# Refining an antibody against a helix-turn-helix protein

The target is a helix-turn-helix protein, or possibly one domain of it.

Target sequence: MNNNTSLEQSIVKRLSEYRRLSGVTQEELATRIGTKQPVISEFERMMNPPTLGFIERVANALGVEIKIRIQPGHTDDIYGGS

The starting antibody Fv covered a site made of helical surfaces and a neighboring strand.

Starting design: VH: QVQLVQSGAEVKKPGSSVKVSCKASGGTLSNHYISWVRQAPGQGLEWMGWIFTTYGTTNYAQKFQGRVIITADESSNTAYMELNSLKSEDTAVYYCAKHLRDDDENSDFKVPTGLDIWGQGTMVTVSS VL: DIVLTQTPLSLPVSLGDQASISCRSSQSVLDILGNNQLHWYLQKPGQSPKLLIYKVSDRFSGVPDRFSGSGSGTDFTLKISRVEAEDLGVYFCSQFVPGQPLTFGAGTKLELK

Here is the predicted structure of the unmutated complex.
């Protein structure tokens, strides 16, 4: 079964890109979280599905917060422009 | 309205440690980035580090790595900054300050931005 | 670390003058959202700094509209259209690109001639 990780892959990819653009090494990020560099490497390579909690800790260690929006699944919204 | 109230002035000897408190009132410290910034007499502002209070995640300026410990206690609504192995050049006013959070509705992220609320400052004097 | 260079370091004015303060960053200050995380503070003698402008041009609550910020790339400017007595003090630019060390410029002292 596809574990439907496209959302996790997108978030992890964006966080990894931001880490690199910010000049933060994997070792430095690991230190901020209180873990070891291989854990960050494995996270960025998606070796195992990360928990939402770990994704949040990585994001916060990079100084950002992830937003989650839950929207209606069905909408026939034609109000436009309002 | 949130206010940050810091502990009182301290006089310390070289080689000792200081722990400055920063208590939030009129609001919660939870889910905030709190920075510590110091200012030596007649000098500019120098960032020491931040904490994200919910997870206790910290980022320290390289200059202070190994000497500074920033913590938060959500139950007492208080953040702390401890500076160890004090030297005379650590004489400064120490501020805690809260980051304003930017919430762009079209974004997947909230981003901490400018320091919108500052404590009153704590003078720490290091002298023999 | 991102270095911020403020000019001038001292800016003597008469009340009612327009004032302009420059802040130049050593590298991009764009965050993950594509916003420039460049901020301005005013510190009056004996007081904590106060936020004036964040993200280049967004005026903080309660800040008069005579304060404006602009800039792009690595060059940023704070302008005061008509200086009033309460505007005197030291102005700091600051950047906070999340994930990097927060830094401040050296400050610009706005003072009467």
């Amino acid at each position: 079964m596809n574990n439907n990780t496209s959302l996790e892959q997108s978030i992890v990819k964006r966080l990894s890109e931001y880490r690199r653009l910010s000049g933060v090494t994997q070792e430095e990020l690991a230190t901020r979280i209180g873990t070891k560099q291989p854990v960050i490497s494995e996270f960025e390579r998606m070796m195992n599905p990360p928990t939402l909690g770990f994704i949040e800790r990585v994001a916060n260690a990079l100084g950002v917060e992830i937003k989650i929006r839950i929207q209606p699944g069905h909408t026939d919204d034609i109000y436009g422009g309002s | 309205q949130v206010q940050l109230v810091q502990s009182g002035a301290e006089v310390k000897k070289p080689g000792s440690s200081v722990k400055v408190s920063c208590k939030a009132s009129g609001g919660t410290l939870s889910n905030h980035y709190i920075s510590w910034v110091r200012q030596a007499p007649g000098q500019g502002l120098e960032w020491m580090g931040w904490i994200f209070t919910t997870y206790g995640t910290t980022n320290y300026a390289q200059k202070f790595q190994g000497r500074v410990i920033i913590t938060a206690d959500e139950s007492s609504n208080t953040a702390y900054m401890e500076l160890n192995s004090l030297k005379s050049e650590d004489t400064a006013v120490y501020y805690c300050a809260k980051h304003l959070r930017d919430d762009d509705e079209n974004s997947d992220f909230k981003v901490p931005t400018g320091l919108d609320i500052w404590g009153q400052g704590t003078m720490v004097t290091v002298s023999s | 670390d991102i270095v911020l260079t403020q000019t001038p370091l001292s800016l003597p004015v008469s009340l009612g003058d327009q004032a302009s303060i420059s802040c130049r960053s050593s590298q991009s200050v764009l965050d993950i959202l594509g916003n420039n995380q460049l901020h301005w503070y005013l510190q009056k003698p004996g007081q904590s700094p106060k936020l004036l402008i964040y993200k280049v041009s967004d005026r903080f609550s309660g800040v008069p509209d005579r304060f404006s910020g602009s800039g792009s790339g690595t060059d940023f400017t704070l302008k005061i259209s008509r200086v009033e007595a309460e505007d005197l003090g030291v102005y700091f630019c600051s950047q906070f690109v999340p994930g990097q060390p927060l830094t401040f410029g050296a400050g610009t002292k706005l003072e009467l001639k």

Antibody residues carry H: or L: for the heavy or light chain, and target residues have no prefix. Numbering is sequential along each chain. All structures and binding effects here were computed, not measured.

At the outset, CDR-H3 ran along the target from G63 to R69, CDR-H1 and CDR-H2 gathered around N60, and the light chain reached Y18. Each trial altered the best design so far, called the current lead.

## The heavy-chain loops and the strand

In trial 1, H:E105S in CDR-H3 was predicted to be tolerated. The glutamate had made a backbone hydrogen bond with R69, whereas serine only grazed K67 and R69. The acid had formed no salt bridge with these basic neighbors, which may explain why it was dispensable. The starting design remained the lead.

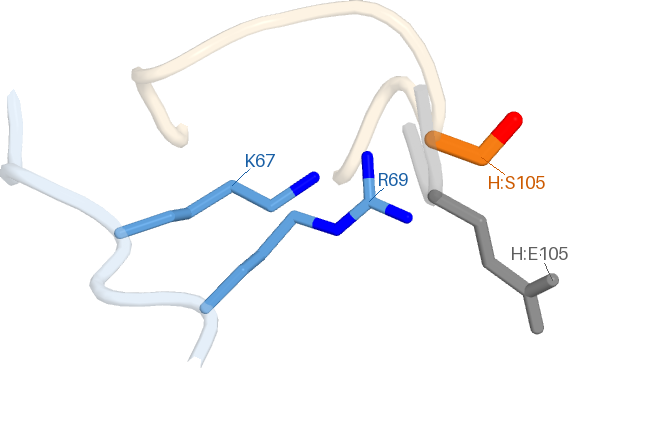
H:E105S near K67 and R69, with the old side chain in gray, the new one in orange and target residues in blue. Only one of the repeated predictions is pictured each time, with dashes for its possible hydrogen bonds; only those that persist from model to model count as bonds in the text.

Trial 2 combined H:W50H, H:D103Q and H:K110H, and was expected to hurt binding. Originally, H:W50 in CDR-H2 had rested on A61, H:D103 had formed a salt bridge with K67, and H:K110 had lain against E65 and K67. The variant could not be placed reliably, so its contacts were unknown. Losing a large ring or a charge pair could have mattered. The set was dropped.

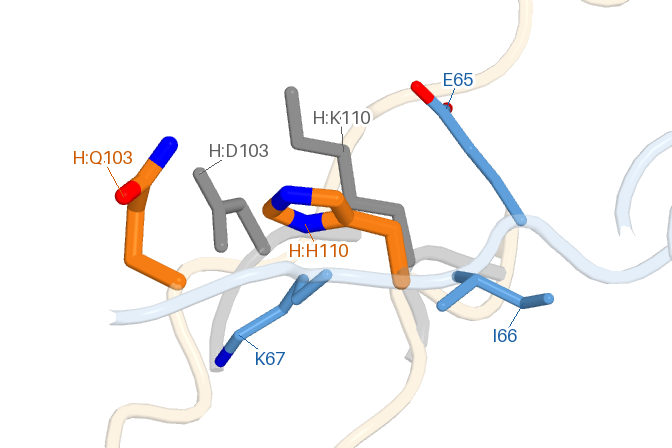
H:K110H and H:D103Q beside E65, I66 and K67.

Trial 3 joined H:E105S with H:K110T and H:P112M, all in CDR-H3, and was predicted to be advantageous. Serine kept the backbone hydrogen bond with R69 this time. Threonine preserved the backbone pairing with E65 while shedding lysine's packing, and methionine lay against E65 where proline had touched G63. H:Y33 lost its hydrogen bond to V64. Threonine suits extended backbones and removed a positive charge near K67, but its contribution could not be separated from the others. All three replacements entered the lead.

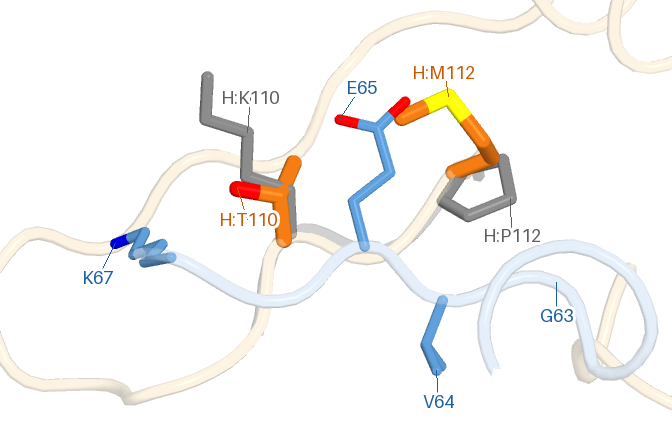
H:K110T and H:P112M alongside G63, V64, E65 and K67.

In trial 4, H:Y55F, H:D104H and the reversal H:S105E were together expected to make little difference. Phenylalanine in CDR-H2 lost tyrosine's hydrogen bond to E56, but still packed on E56 and R57 and added N60. Positions H:104 and H:105 kept their backbone hydrogen bonds with K67 and R69, suggesting little dependence on side-chain identity. None was adopted.

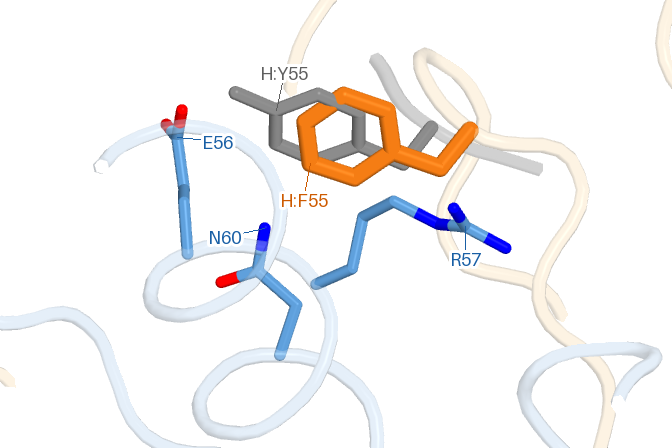
H:Y55F next to E56, R57 and N60.

## The loops around Y18 and the strand

Trial 5 made the single CDR-L1 replacement L:D31E, which was predicted to help. Both acids merely brushed Y18, so direct contact did not explain the gain. Elsewhere, L:I32 gained packing on L21, H:R101 on E65 and H:M112 on G63, while L:P98 and H:S107 lost some contacts. The longer side chain may have shifted how the antibody sat. It was carried forward.

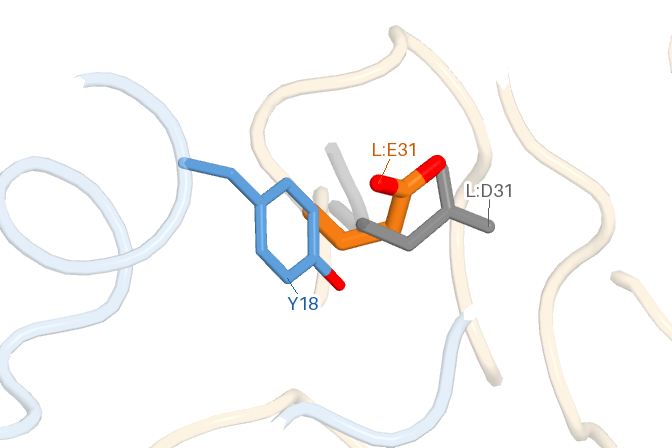
L:D31E near Y18, with the old binder superimposed on the new pose.

Trial 6 brought H:D104S, H:T110I and L:E31N, with a predicted effect that was about neutral. Serine made a backbone hydrogen bond with K67, as did H:S107. Isoleucine, β-branched like threonine, retained the pairing with E65 and added packing on K67. Asparagine lost the faint touch on Y18. Gains and losses may have cancelled, and the current lead stood.

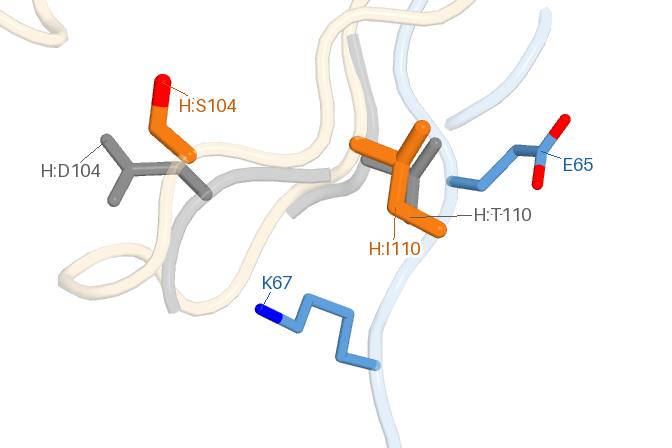
H:T110I and H:D104S near E65 and K67.

Trial 7, comprising H:F52T, H:D103G and L:P98N, was predicted to be severely damaging. Threonine in CDR-H2 still packed on N60 and added a hydrogen bond to it. Glycine, like the aspartate in this lead, scarcely reached K67. Asparagine in CDR-L3 kept proline's contact with Y18 and added L62 and G63, although L:L33 left Y18. These contacts did not account for so large a decline. Removing an aromatic ring or loosening the loops might have contributed. The set was discarded.

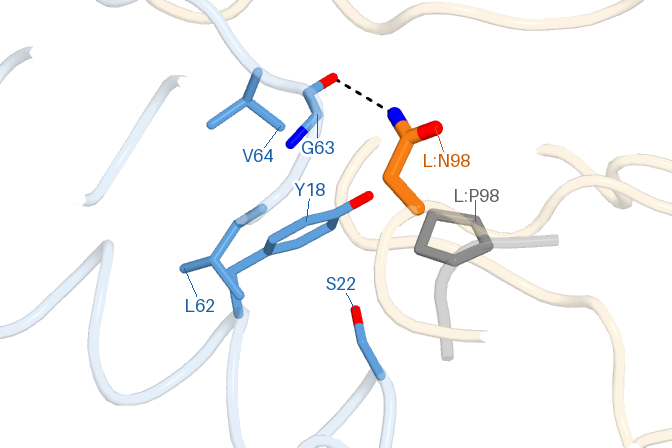
L:P98N among Y18, S22, L62, G63 and V64.

In trial 8, H:Y55R, H:R101S and H:F109L were expected to hurt. Arginine at H:55 turned a hydrogen bond with E56 into a salt bridge, while serine at H:101 gave up the salt bridge with E65. H:F109 had nestled among R14, L15, Y18, V64 and I66, but leucine reached only Y18 and I66. Poorer filling of this largely hydrophobic pocket was a plausible cause, though not an isolated one. The lead was unchanged.

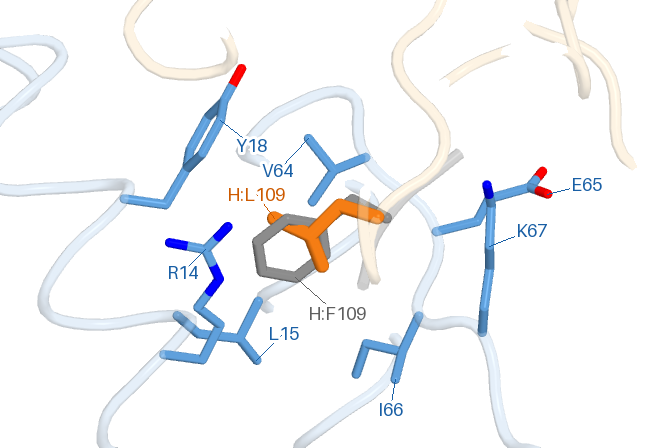
H:F109L surrounded by R14, L15, Y18, V64 and I66.

## CDR-L3

Trial 9 introduced L:Q100L, L:P101R and L:L102I, and was predicted to be strongly advantageous. None of the old residues had held a steady target contact. Leucine now packed on S22, V24 and L62, and arginine formed a salt bridge with E28 despite the like charge of nearby R32. Isoleucine made no lasting contact. L:G99 also gained hydrogen bonds with S22 and R32, and H:N59 with R32, while H:Y33 lost one with N60. The loop apparently extended the interface by matching nonpolar surface with leucine and an acid with arginine. All three joined the lead.

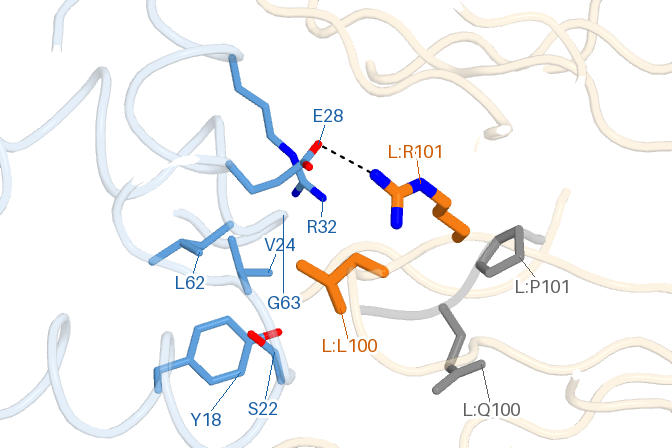
L:Q100L and L:P101R near S22, V24, E28, R32 and L62.

## The contacts along N60 to R69

In trial 10, H:R101Y in CDR-H3 was predicted to be tolerated. Arginine's salt bridge with E65 disappeared, and tyrosine found no steady partner. Salt bridges often contribute little when water competes for the charges, which may have applied here. The lead kept arginine.

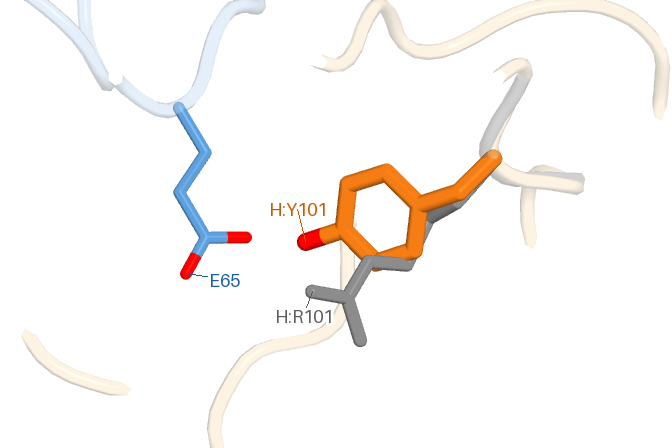
H:R101Y near E65.

Trial 11 tested H:D104N, which was expected to leave binding much the same. Acid and amide alike only skimmed K67, so the charge seemed unimportant. H:Y33 regained a hydrogen bond to N60 and H:D103 lost its salt bridge with K67. The replacement was not retained.

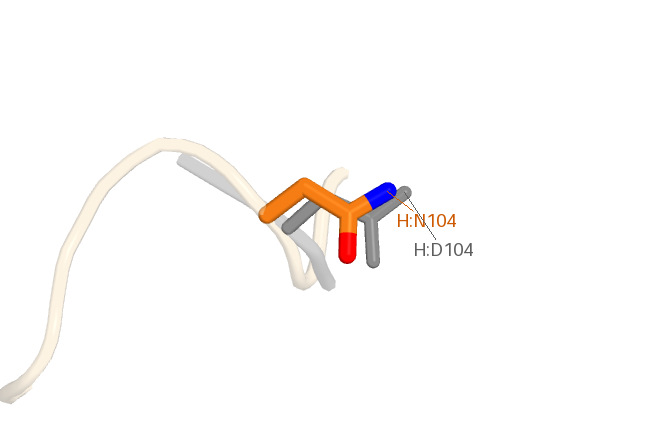
H:D104N, with no target residue close enough to be drawn.

The CDR-H1 replacement H:Y33I, in trial 12, was predicted to be neutral. Tyrosine had hydrogen-bonded to the backbone of N60 and V64 and packed on N60 and G63, whereas isoleucine kept only G63. H:F52 also came against G63, perhaps compensating, while H:M112 left it and H:D103 lost its salt bridge. Tyrosine stayed in the lead.

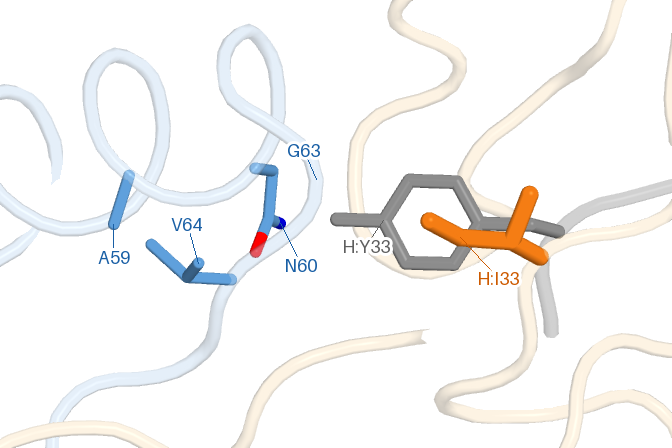
H:Y33I beside A59, N60, G63 and V64.

Trial 13 combined H:R101Y, H:D104N and L:F96L, and was predicted to be tolerated. Tyrosine this time packed on E65 in place of the salt bridge, and asparagine remained at the fringe of K67. Neither residue at L:96 in CDR-L3 engaged the target steadily, though L:I32 slipped off Y18. The heavy-chain replacements seemed as harmless together as apart, and the lead stood.

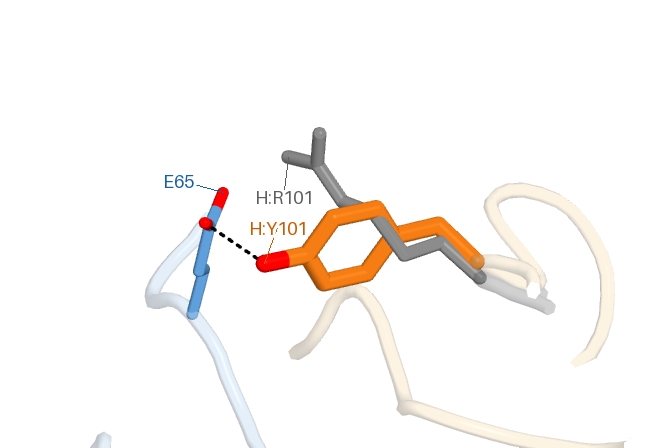
H:R101Y and the target's E65.

For trial 14, H:R101L was expected neither to help nor to hurt. Leucine hardly reached E65 and could not pair with its charge, further suggesting that this salt bridge was optional. It was not adopted.

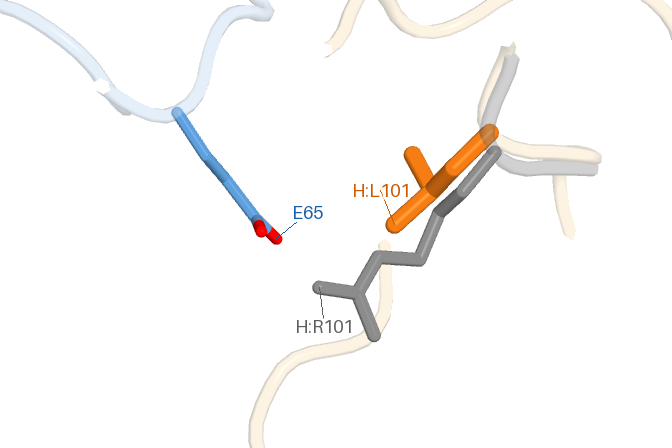
H:R101L close to E65.

In trial 15, H:T58P, H:R101S and H:S107D were predicted to have little effect. Proline in CDR-H2 grazed R32 as threonine had, and serine at H:101 lost contact with E65. Aspartate kept the backbone hydrogen bond with R69 without forming a salt bridge, so its added charge apparently went unused. The current lead was kept.

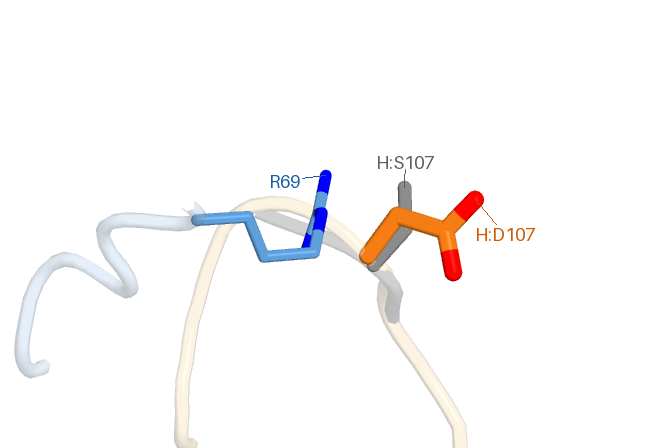
H:S107D next to R69.

## CDR-H2 and the contacts with R14 and E28

Trial 16 made H:F52Y, H:D108K and L:R101N, a combination predicted to be highly damaging. Tyrosine kept the packing on N60 and added a hydrogen bond to E65. Lysine preserved the backbone pairing with K67 and touched G80, but lost aspartate's salt bridge with R14 and brought a positive charge into a basic region. Asparagine lost the salt bridge with E28. Either broken charge pair could have driven the decline, and the set was rejected.

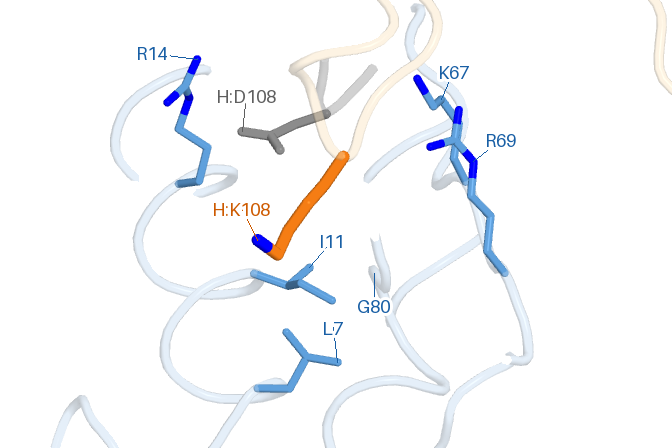
H:D108K among L7, I11, R14, K67, R69 and G80.

## What the target wants from a binder

The best design was the lead from trial 9, predicted to bind far better than the start and modelled with a confident interface. It carried H:E105S, H:K110T, H:P112M, L:D31E, L:Q100L, L:P101R and L:L102I.

Final design: VH: QVQLVQSGAEVKKPGSSVKVSCKASGGTLSNHYISWVRQAPGQGLEWMGWIFTTYGTTNYAQKFQGRVIITADESSNTAYMELNSLKSEDTAVYYCAKHLRDDDSNSDFTVMTGLDIWGQGTMVTVSS VL: DIVLTQTPLSLPVSLGDQASISCRSSQSVLEILGNNQLHWYLQKPGQSPKLLIYKVSDRFSGVPDRFSGSGSGTDFTLKISRVEAEDLGVYFCSQFVPGLRITFGAGTKLELK

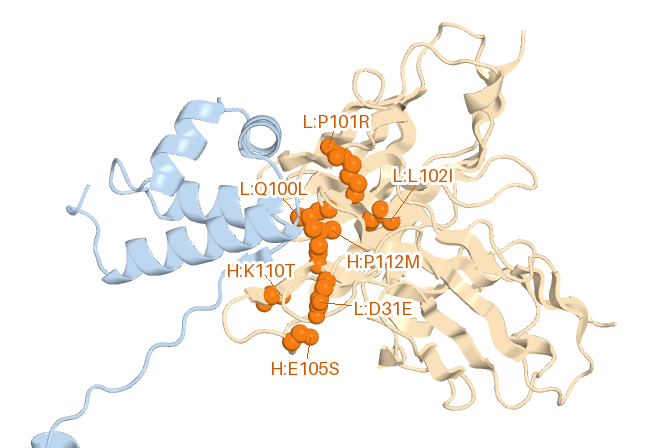
The final complex, with the target in pale blue, the binder in pale orange and side chains that differ from the start as orange spheres.

The predictions favored a CDR-H3 that paired its backbone with the target's strand, through H:D108 at K67, H:T110 at E65 and H:M112 at G63. They also favored a large aromatic residue at H:109 against L15, V64 and I66, and an acid at H:108 facing R14. In the light chain, the preferred arrangement had a hydrophobic residue at L:100 against V24 and L62, a positive one at L:101 facing E28, and glutamate rather than aspartate at L:31. Apart from L:31, these side-chain preferences were inferred from grouped replacements.

Positions H:101, H:104 and H:105 accepted varied side chains, and H:33 accepted isoleucine, without predicted gain. The predictions argued against combinations that shrank H:F109, broke the charge pairs with R14 and E28, or replaced H:W50, H:F52 or L:P98, even when new hydrogen bonds appeared in exchange.